Side-chain substitutions in a minibinder against an XRE family regulator

The starting design is a 64-residue minibinder that lays two helices against an XRE family transcriptional regulator from Actinomycetes. Nothing here has been assayed: the structures and all effects on binding are computed predictions.

Target sequence: MSLACSSLAAAIGRQIRLRREQRGMSAAELSRRAGLAKATLSGLESGRSNPTIDTLEAVAVALAVPLTDLLVQRDQGAVQVVRATDGDESGPHRELLRRVSGGHQVEIWRLRLPAHSGFDGVPHAPGTLEQLMVAAGRLSAGPSGEQVELGAGDLLAFAGDVAHSYRTTSEAADVTVVLASPLIG

Starting design: SLTEREKRYLRRKAAIAEVAAILKEEIRRLEENGGSPEALKIVKENLETLQRMAADYEKKYKAQ

Backbone model:
Amino acid sequence: MSLACSSLAAAIGRQIRLRREQRGMSAAELSRRAGLAKATLSGLESGRSNPTIDTLEAVAVALAVPLTDLLVQRDQGAVQVVRATDGDESGPHRELLRRVSGGHQVEIWRLRLPAHSGFDGVPHAPGTLEQLMVAAGRLSAGPSGEQVELGAGDLLAFAGDVAHSYRTTSEAADVTVVLASPLIG
Amino acid sequence: SLTEREKRYLRRKAAIAEVAAILKEEIRRLEENGGSPEALKIVKENLETLQRMAADYEKKYKAQ
């Protein structure tokens, strides 16, 4: 588990593979849509070649993502933790906690649950990612059979297109929920 | 007004500049926080590779 970053070629290849798999697209299908030979795409995904900007653009168009999404070395699929920070300065204060890029509809909900309460979430649209951050209190949440105990400052992310639930016991909970759903094509 | 070829070129230059800024910021963080020499080397090499890709693209654009 090295702290080292990967090469740019490896990062690009990982982004291409990640984005096509999220769309259920085979490498063969992506190469066809991008107008690339299969061997060319294979070399890109494996990180063995540095692509031209023109080649990357063709892939980005085929994946329906901006070119920068393929060049950025952020691992969108990795587990990420954003720790709470202490107080603010005078005046308005805002902090970017997480950015979700691509063709998504994003909804932000606030849920307030009394103690000894709960509800079952209806599965959201296919491919929806659900993230929740506990602003105060404690609760268990997540897919049925995969409940996780959470306290203030914790963030949980899970696939929101399966049955899931939220439940409190002795403490009430105040929760922000973010739903990121793929735009219907 | 700009041609479609010029608009495409400028958009791609802007995208490359955005990524370069991200890599430069990562270099700064690694240097400030005593990041591993291996990680710093890799990020610096990535910036060099991006700059080479950008230079190759600019050369191609001007040759057309």
């Amino acid at each position: 588990m090295s702290l080292a970053c990967s090469s740019l070629a490896a990062a690009i290849g990982r982004q291409i593979r990640l984005r096509r798999e999220q769309r259920g697209m085979s490498a063969a299908e992506l190469s066809r849509r991008a107008g690339l030979a299969k061997a060319t795409l294979s070399g890109l995904e494996s990180g063995r070649s540095n692509p031209t900007i023109d080649t990357l653009e063709a892939v980005a168009v085929a994946l329906a993502v901006p070119l920068t999404d393929l060049l950025v070395q952020r691992d969108q699929g990795a587990v990420q933790v954003v720790r709470a920070t202490d107080g603010d300065e005078s005046g308005p204060h805002r902090e970017l906690l997480r950015r979700v890029s691509g063709g998504h509809q994003v909804e932000i909900w606030r849920l307030r649950l009394p103690a000894h309460s709960g509800f079952d979430g209806v599965p959201h649209a296919p491919g929806t990612l659900e993230q929740l951050m506990v602003a105060a209190g404690r609760l268990s949440a997540g897919p049925s059979g995969e409940q996780v105990e959470l306290g203030a400052g914790d963030l949980l992310a899970f696939a929101g297109d399966v049955a899931h639930s939220y439940r409190t016991t002795s403490e009430a909970a105040d929760v922000t929920v973010v739903l990121a759903s793929p735009l219907i094509g | 007004s700009l041609t479609e070829r010029e608009k495409r070129y400028l958009r791609r230059k802007a995208a490359i500049a955005e990524v370069a800024a991200i890599l430069k910021e990562e270099i700064r963080r690694l240097e400030e926080n005593g990041g591993s020499p291996e990680a710093l080397k890799i990020v610096k090499e990535n910036l060099e590779t991006l700059q080479r890709m950008a230079a190759d693209y600019e050369k191609k654009y001007k040759a057309q």

On the binder's first helix, A15, E18, V19 and I22 cover the target's L67, T68, L71 and V72, while R12 and I16 meet target I53. R12 also touches target E57 and forms a salt bridge with target D54. On the second helix, I42, N46 and T49 face the target's N-terminal stretch, from C5 to L8. Farther along, M53 rests against target P51 and I53, Y57 also meets I53, and K60 pairs with target D54. Each mutant is made from the best design so far, the current lead, and compared with it.

(1) E26→R is predicted to tighten the binder's hold on the target. The glutamate, on the first helix, has no stable partner, whereas arginine hydrogen-bonds to the backbone of target Q73, plausibly because it is longer and can donate to a carbonyl. The pose also shifts. Binder R11 and E18 gain salt bridges with target E57 and R74, N46 trades a bond to the backbone of target S6 for one to S7, and I42 leaves target C5 and S6. The benefit may therefore extend beyond the arginine's own bond. This mutant becomes the current lead.

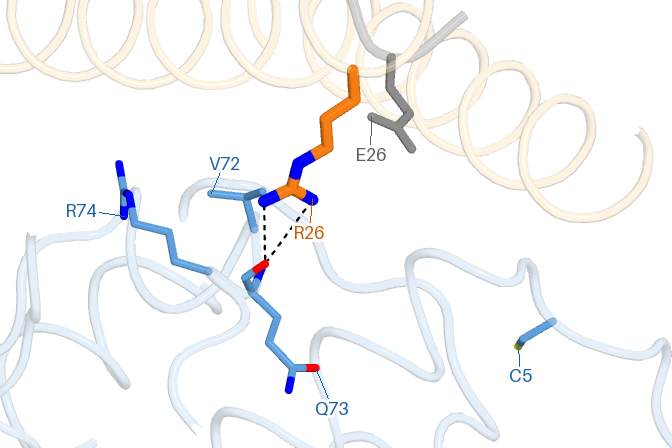
E26→R near target V72, Q73 and R74, with the old side chain in gray, the new one in orange and target residues in blue. In every panel, a dashed line is a polar contact in that particular model; a bond that most other predictions lack is treated as absent in the text.

(2) In the L23→F mutant, the modelled interaction with the target is strengthened. Leucine at this first-helix position only grazes target V72, but phenylalanine lies against both V72 and L8. The larger side chain seems to span a gap between these hydrophobic residues, which come from distant parts of the target chain. The gain comes despite the loss of R11's salt bridge and of E18's contact with target T68. F23 joins R26 in the current lead.

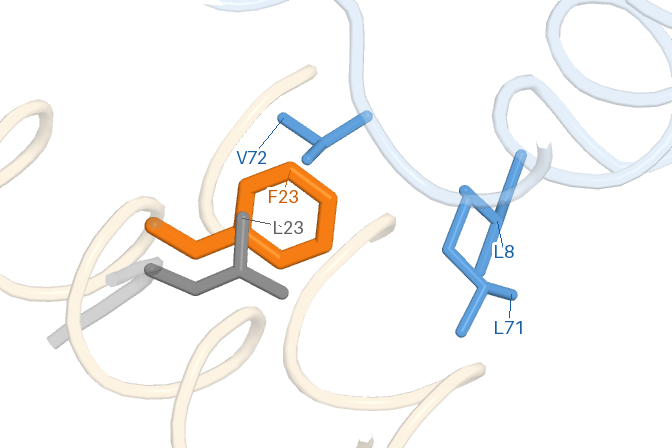
L23→F beside target L8, L71 and V72.

(3) For Y57→H, the predicted binding outlook is neutral. Histidine keeps the tyrosine's contact with target I53, late in the binder's second helix, while the pose shifts and R11 regains its salt bridge with target E57. A smaller, more polar ring appears to serve about equally well. The current lead retains Y57.

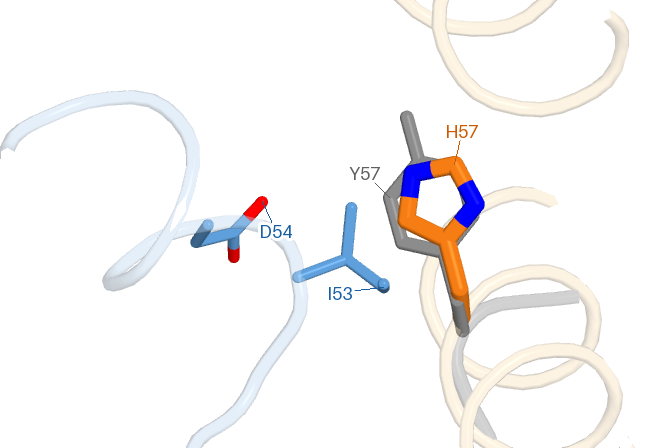
Y57→H near target I53 and D54, with the old binder superimposed on the new pose.

(4) Y57→S leaves the computed hold on the target much as it was. Even the short serine stays in contact with target I53. Together with the histidine result, this suggests that an aromatic ring adds little here. The substitution is not adopted.

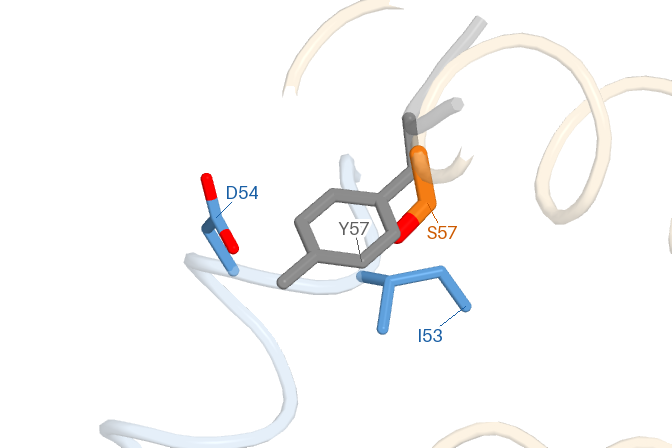
Y57→S near target I53 and D54.

(5) In the M53→Q mutant, the predicted interaction is greatly weakened. Methionine, on the second helix, lies against target P51; glutamine replaces this nonpolar contact with a hydrogen bond to the proline's backbone, and R11 again pairs with target E57. The two side chains are similar in length, so polarity is the likely cause: an amide is costly to strip of water, and the new bond may not repay that cost in hydrophobic surroundings. M53 stays.

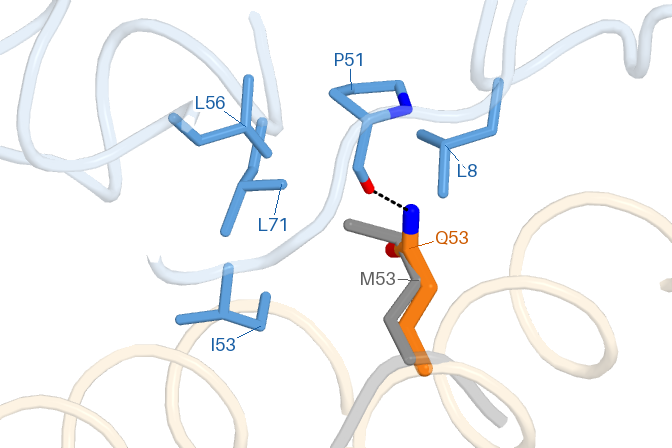
M53→Q among target L8, P51, I53, L56 and L71.

(6) With R26→F, the outlook for binding is computed to be strongly negative. The hydrogen bond to the backbone of target Q73 disappears and the ring only brushes target V72, although binder Y57 picks up a contact with target D54. Neither phenylalanine nor the original glutamate has a side chain that can donate a hydrogen bond, which suggests that this loop rewards a long donor more than bulk. R26 is kept.

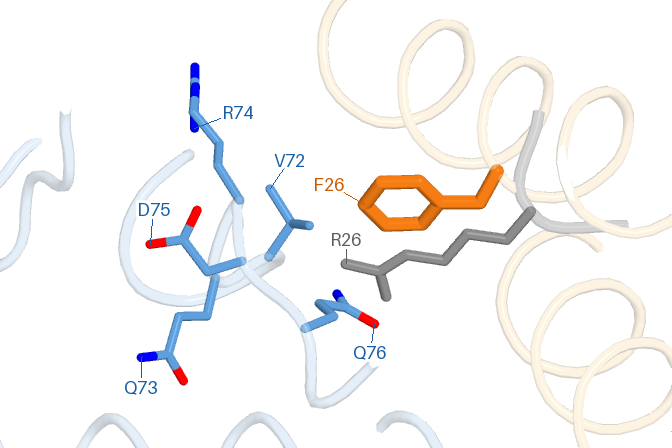
R26→F beside the target segment from V72 to Q76.

(7) F23→I is expected to loosen the binder's hold considerably. Where phenylalanine reaches target L8 and V72, isoleucine makes no lasting contact, and the pose shifts. Hydrophobicity alone is evidently insufficient. Like the original leucine, isoleucine is probably too short, and its branch close to the backbone may restrict it further. The current lead keeps F23.

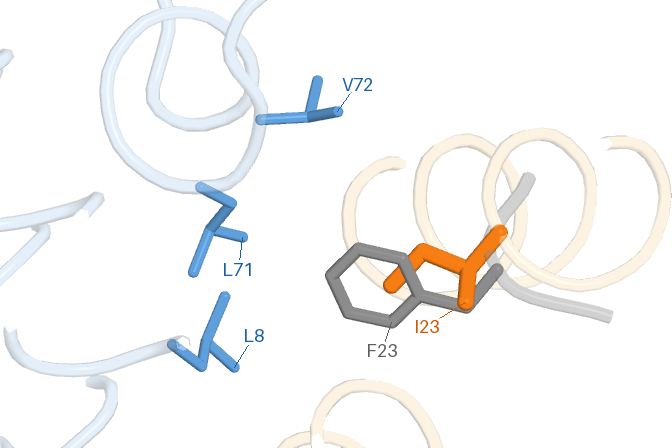
F23→I facing target L8, L71 and V72.

(8) In the I16→Y mutant, the modelled interaction is weakened. Tyrosine still meets target I53 from the first helix, but the contacts around it change: R12 loses its packing against target E57, M53 parts from target P51, and L50 gains a contact with target L8. The ring may be too bulky to fit without displacing its neighbours. I16 is retained.

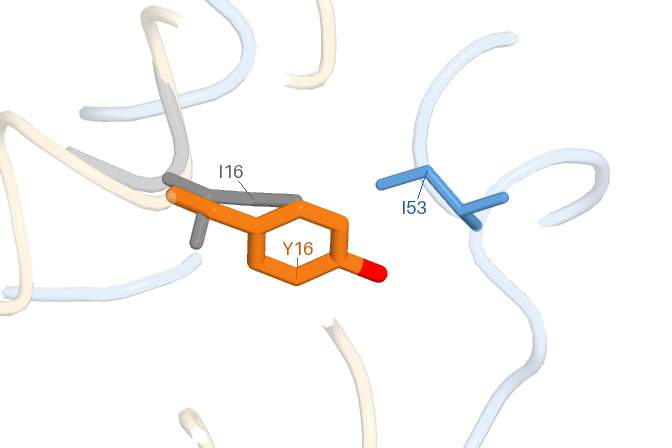
I16→Y against target I53, with the old binder overlaid on the new pose.

(9) For L50→A, the predicted outlook is sharply negative. In the current lead, this second-helix leucine rests on target L71. Alanine loses that contact and scarcely reaches target L8, and binder M53 comes away from target P51. Shortening the side chain probably leaves a hollow in the hydrophobic centre of the interface and deprives the methionine of support. L50 remains.

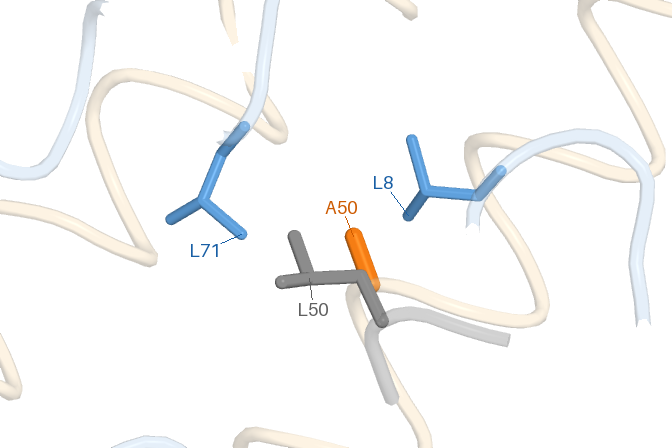
L50→A opposite target L8 and L71.

(10) V19→G gives a looser predicted hold than the current lead. Valine, midway along the first helix, nestles among target T68, L71 and V72, whereas glycine makes only glancing contact with T68 and V72. Binder E18 now touches and hydrogen-bonds to target T68, without making up the difference. The lost nonpolar surface is a likely cause, and glycine's poor helix propensity may add to it. The valine is kept.

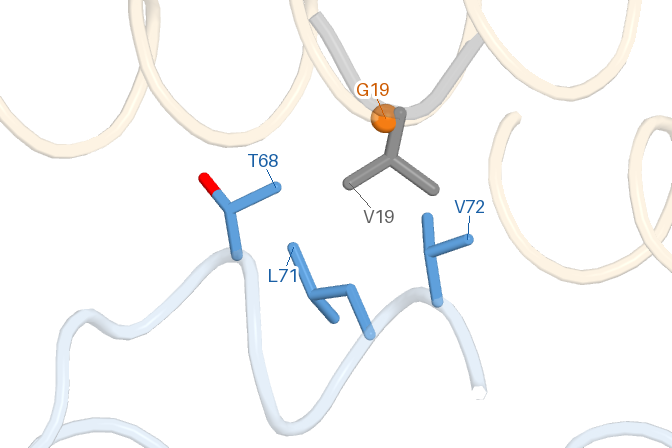
V19→G next to target T68, L71 and V72.

(11) In the R12→N mutant, the computed interaction is strengthened. Asparagine gives up the arginine's salt bridge with target D54, but keeps its contacts with target I53 and E57, adds one with L67 and hydrogen-bonds to E57. One turn earlier on the first helix, binder R8 now lies against target E57 and forms a salt bridge with it, while Y57 gains a contact with target D54. The compact amide may fit more closely and leave room for R8, though these contributions cannot be separated. N12 is carried forward with F23 and R26 in the new current lead.

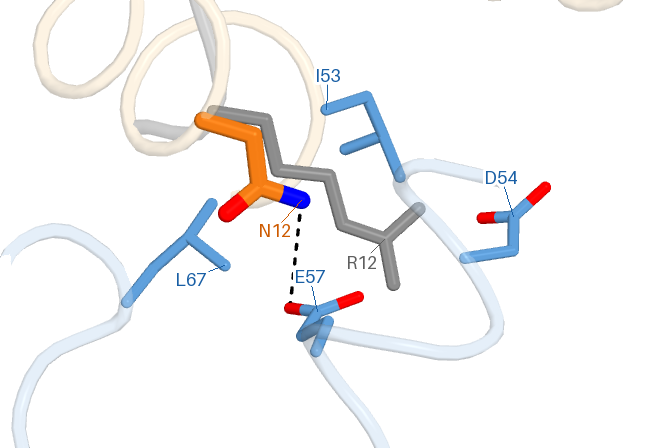
R12→N among target I53, D54, E57 and L67.

(12) With V19→I, the modelled binding outlook is negative. Isoleucine touches the same target residues as valine, T68, L71 and V72, but binder I22 and F23 both lose contact with V72. The extra carbon may prop the helix away from the target. Since glycine also fares worse, the site appears closely matched to the size of valine, which stays.

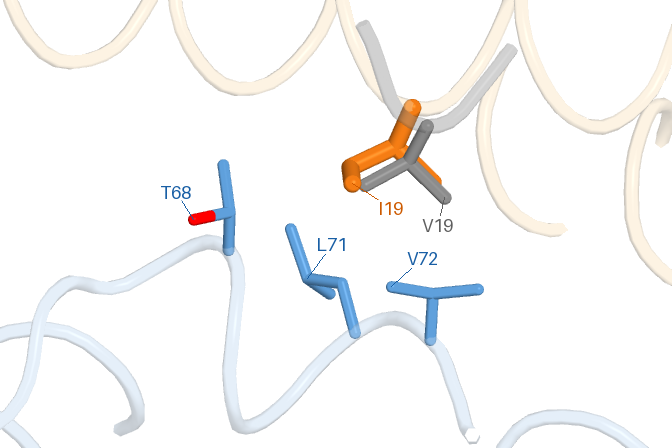
V19→I next to target T68, L71 and V72.

(13) F23→R leaves the predicted hold essentially unchanged. Arginine gives up the contact with target L8, keeps that with V72 and hydrogen-bonds to the backbone of target L71; binder N46 also settles against target S7. Its long aliphatic stem and polar tip seem together to make up for the ring, supporting the idea that reach matters at this position. The current lead is unaltered.

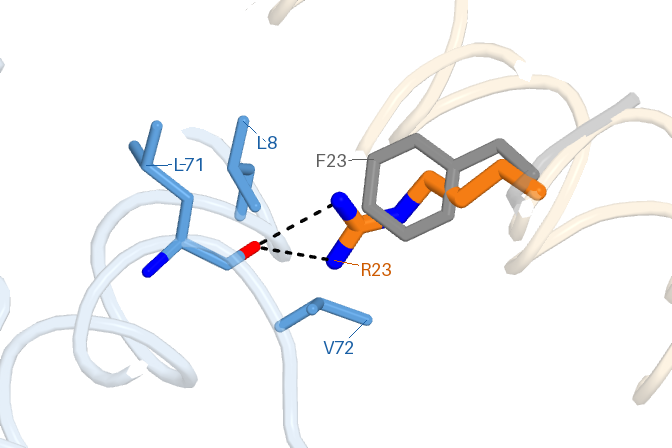
F23→R alongside target L8, L71 and V72.

(14) In the R11→K mutant, the interaction is predicted to be preserved. In the current lead this first-helix arginine only skims target E57, and lysine has no persistent partner. The charge is conserved and target E57 is already engaged by binder R8 and N12, so there is probably little to lose. R11 is left in place.

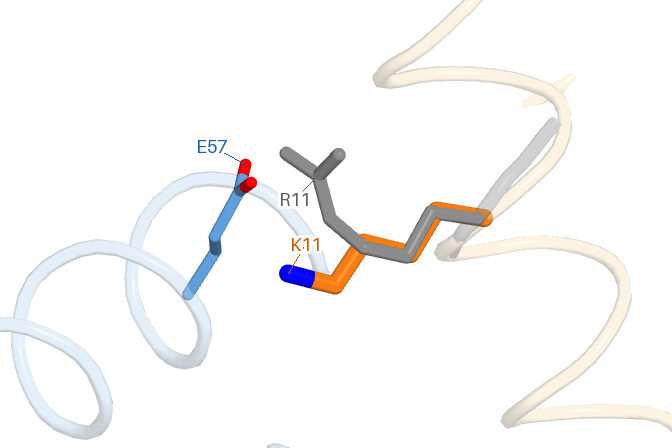
R11→K near target E57.

(15) For I42→T, the expected effect on binding is neutral. Isoleucine and threonine alike make only marginal contact with target S7. This second-helix position lies at the rim of the interface, which would explain why a smaller, more polar residue makes little difference. The substitution is not carried forward.

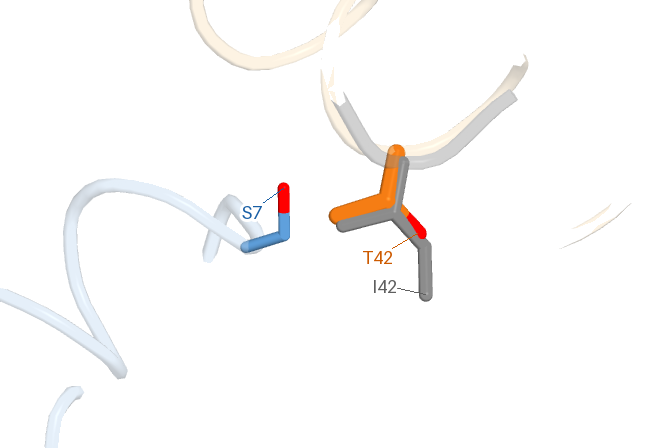
I42→T near target S7.

(16) F23→Y keeps the modelled hold about level with that of the current lead. Like arginine, tyrosine loses target L8, stays against V72 and hydrogen-bonds to the backbone of L71. Position 23 thus seems to accept a far-reaching side chain that contacts V72 and finds a second partner, whether nonpolar or polar. Phenylalanine is retained.

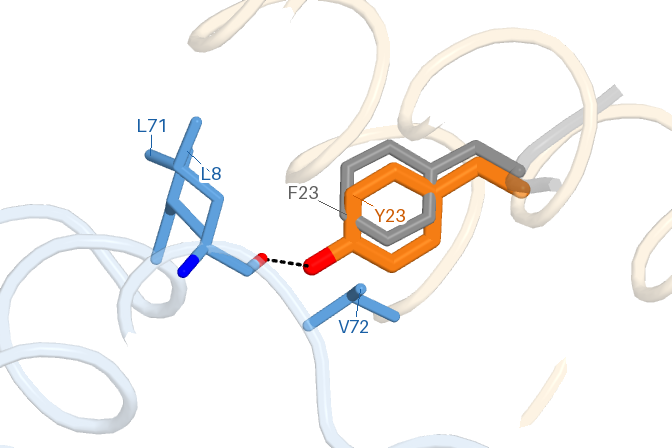
F23→Y alongside target L8, L71 and V72.

(17) In the T49→Q mutant, the computed interaction is maintained. Threonine and glutamine both lean on target L8 from the second helix, and the longer side chain finds no new partner. The contact probably needs only some aliphatic surface, which either residue supplies. T49 stays.

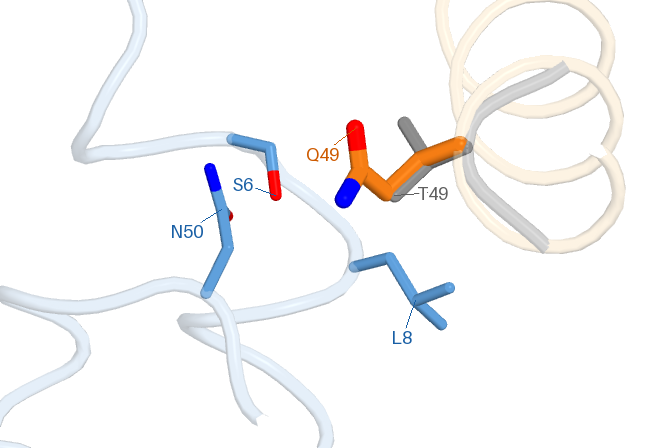
T49→Q near target S6, L8 and N50.

The best design overall is R12→N/L23→F/E26→R. It is predicted to bind far better than the starting design, and its interface is modelled with confidence.

Final design: SLTEREKRYLRNKAAIAEVAAIFKERIRRLEENGGSPEALKIVKENLETLQRMAADYEKKYKAQ

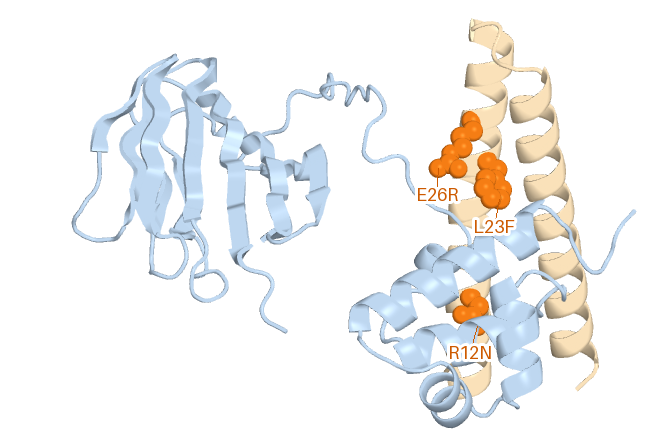
The final complex, with the target in pale blue, the binder in pale orange and the side chains that differ from the start as orange spheres.

The predictions favor a binder that closely covers the hydrophobic surface formed by target L8, P51, I53, L71 and V72. Binder positions 16, 19, 23, 50 and 53 carry this part of the interface, with isoleucine preferred at 16, valine at 19, leucine at 50 and methionine at 53. Position 23 needs reach, which phenylalanine, tyrosine and arginine provide about equally well. At the polar margins, the models favor arginine at 26, donating to the backbone of target Q73, and asparagine at 12, which engages target E57 together with binder R8. Positions 11, 42, 49 and 57 tolerate the substitutions tried, with no clear gain.

The changes predicted to weaken binding are removing nonpolar bulk at 19 or 50, adding bulk at 16 or 19, shortening 23 to leucine or isoleucine, placing a polar amide at 53 and losing the donor at 26. An extra hydrogen bond or salt bridge is no guarantee of improvement in these models, particularly when it comes at the expense of hydrophobic fit.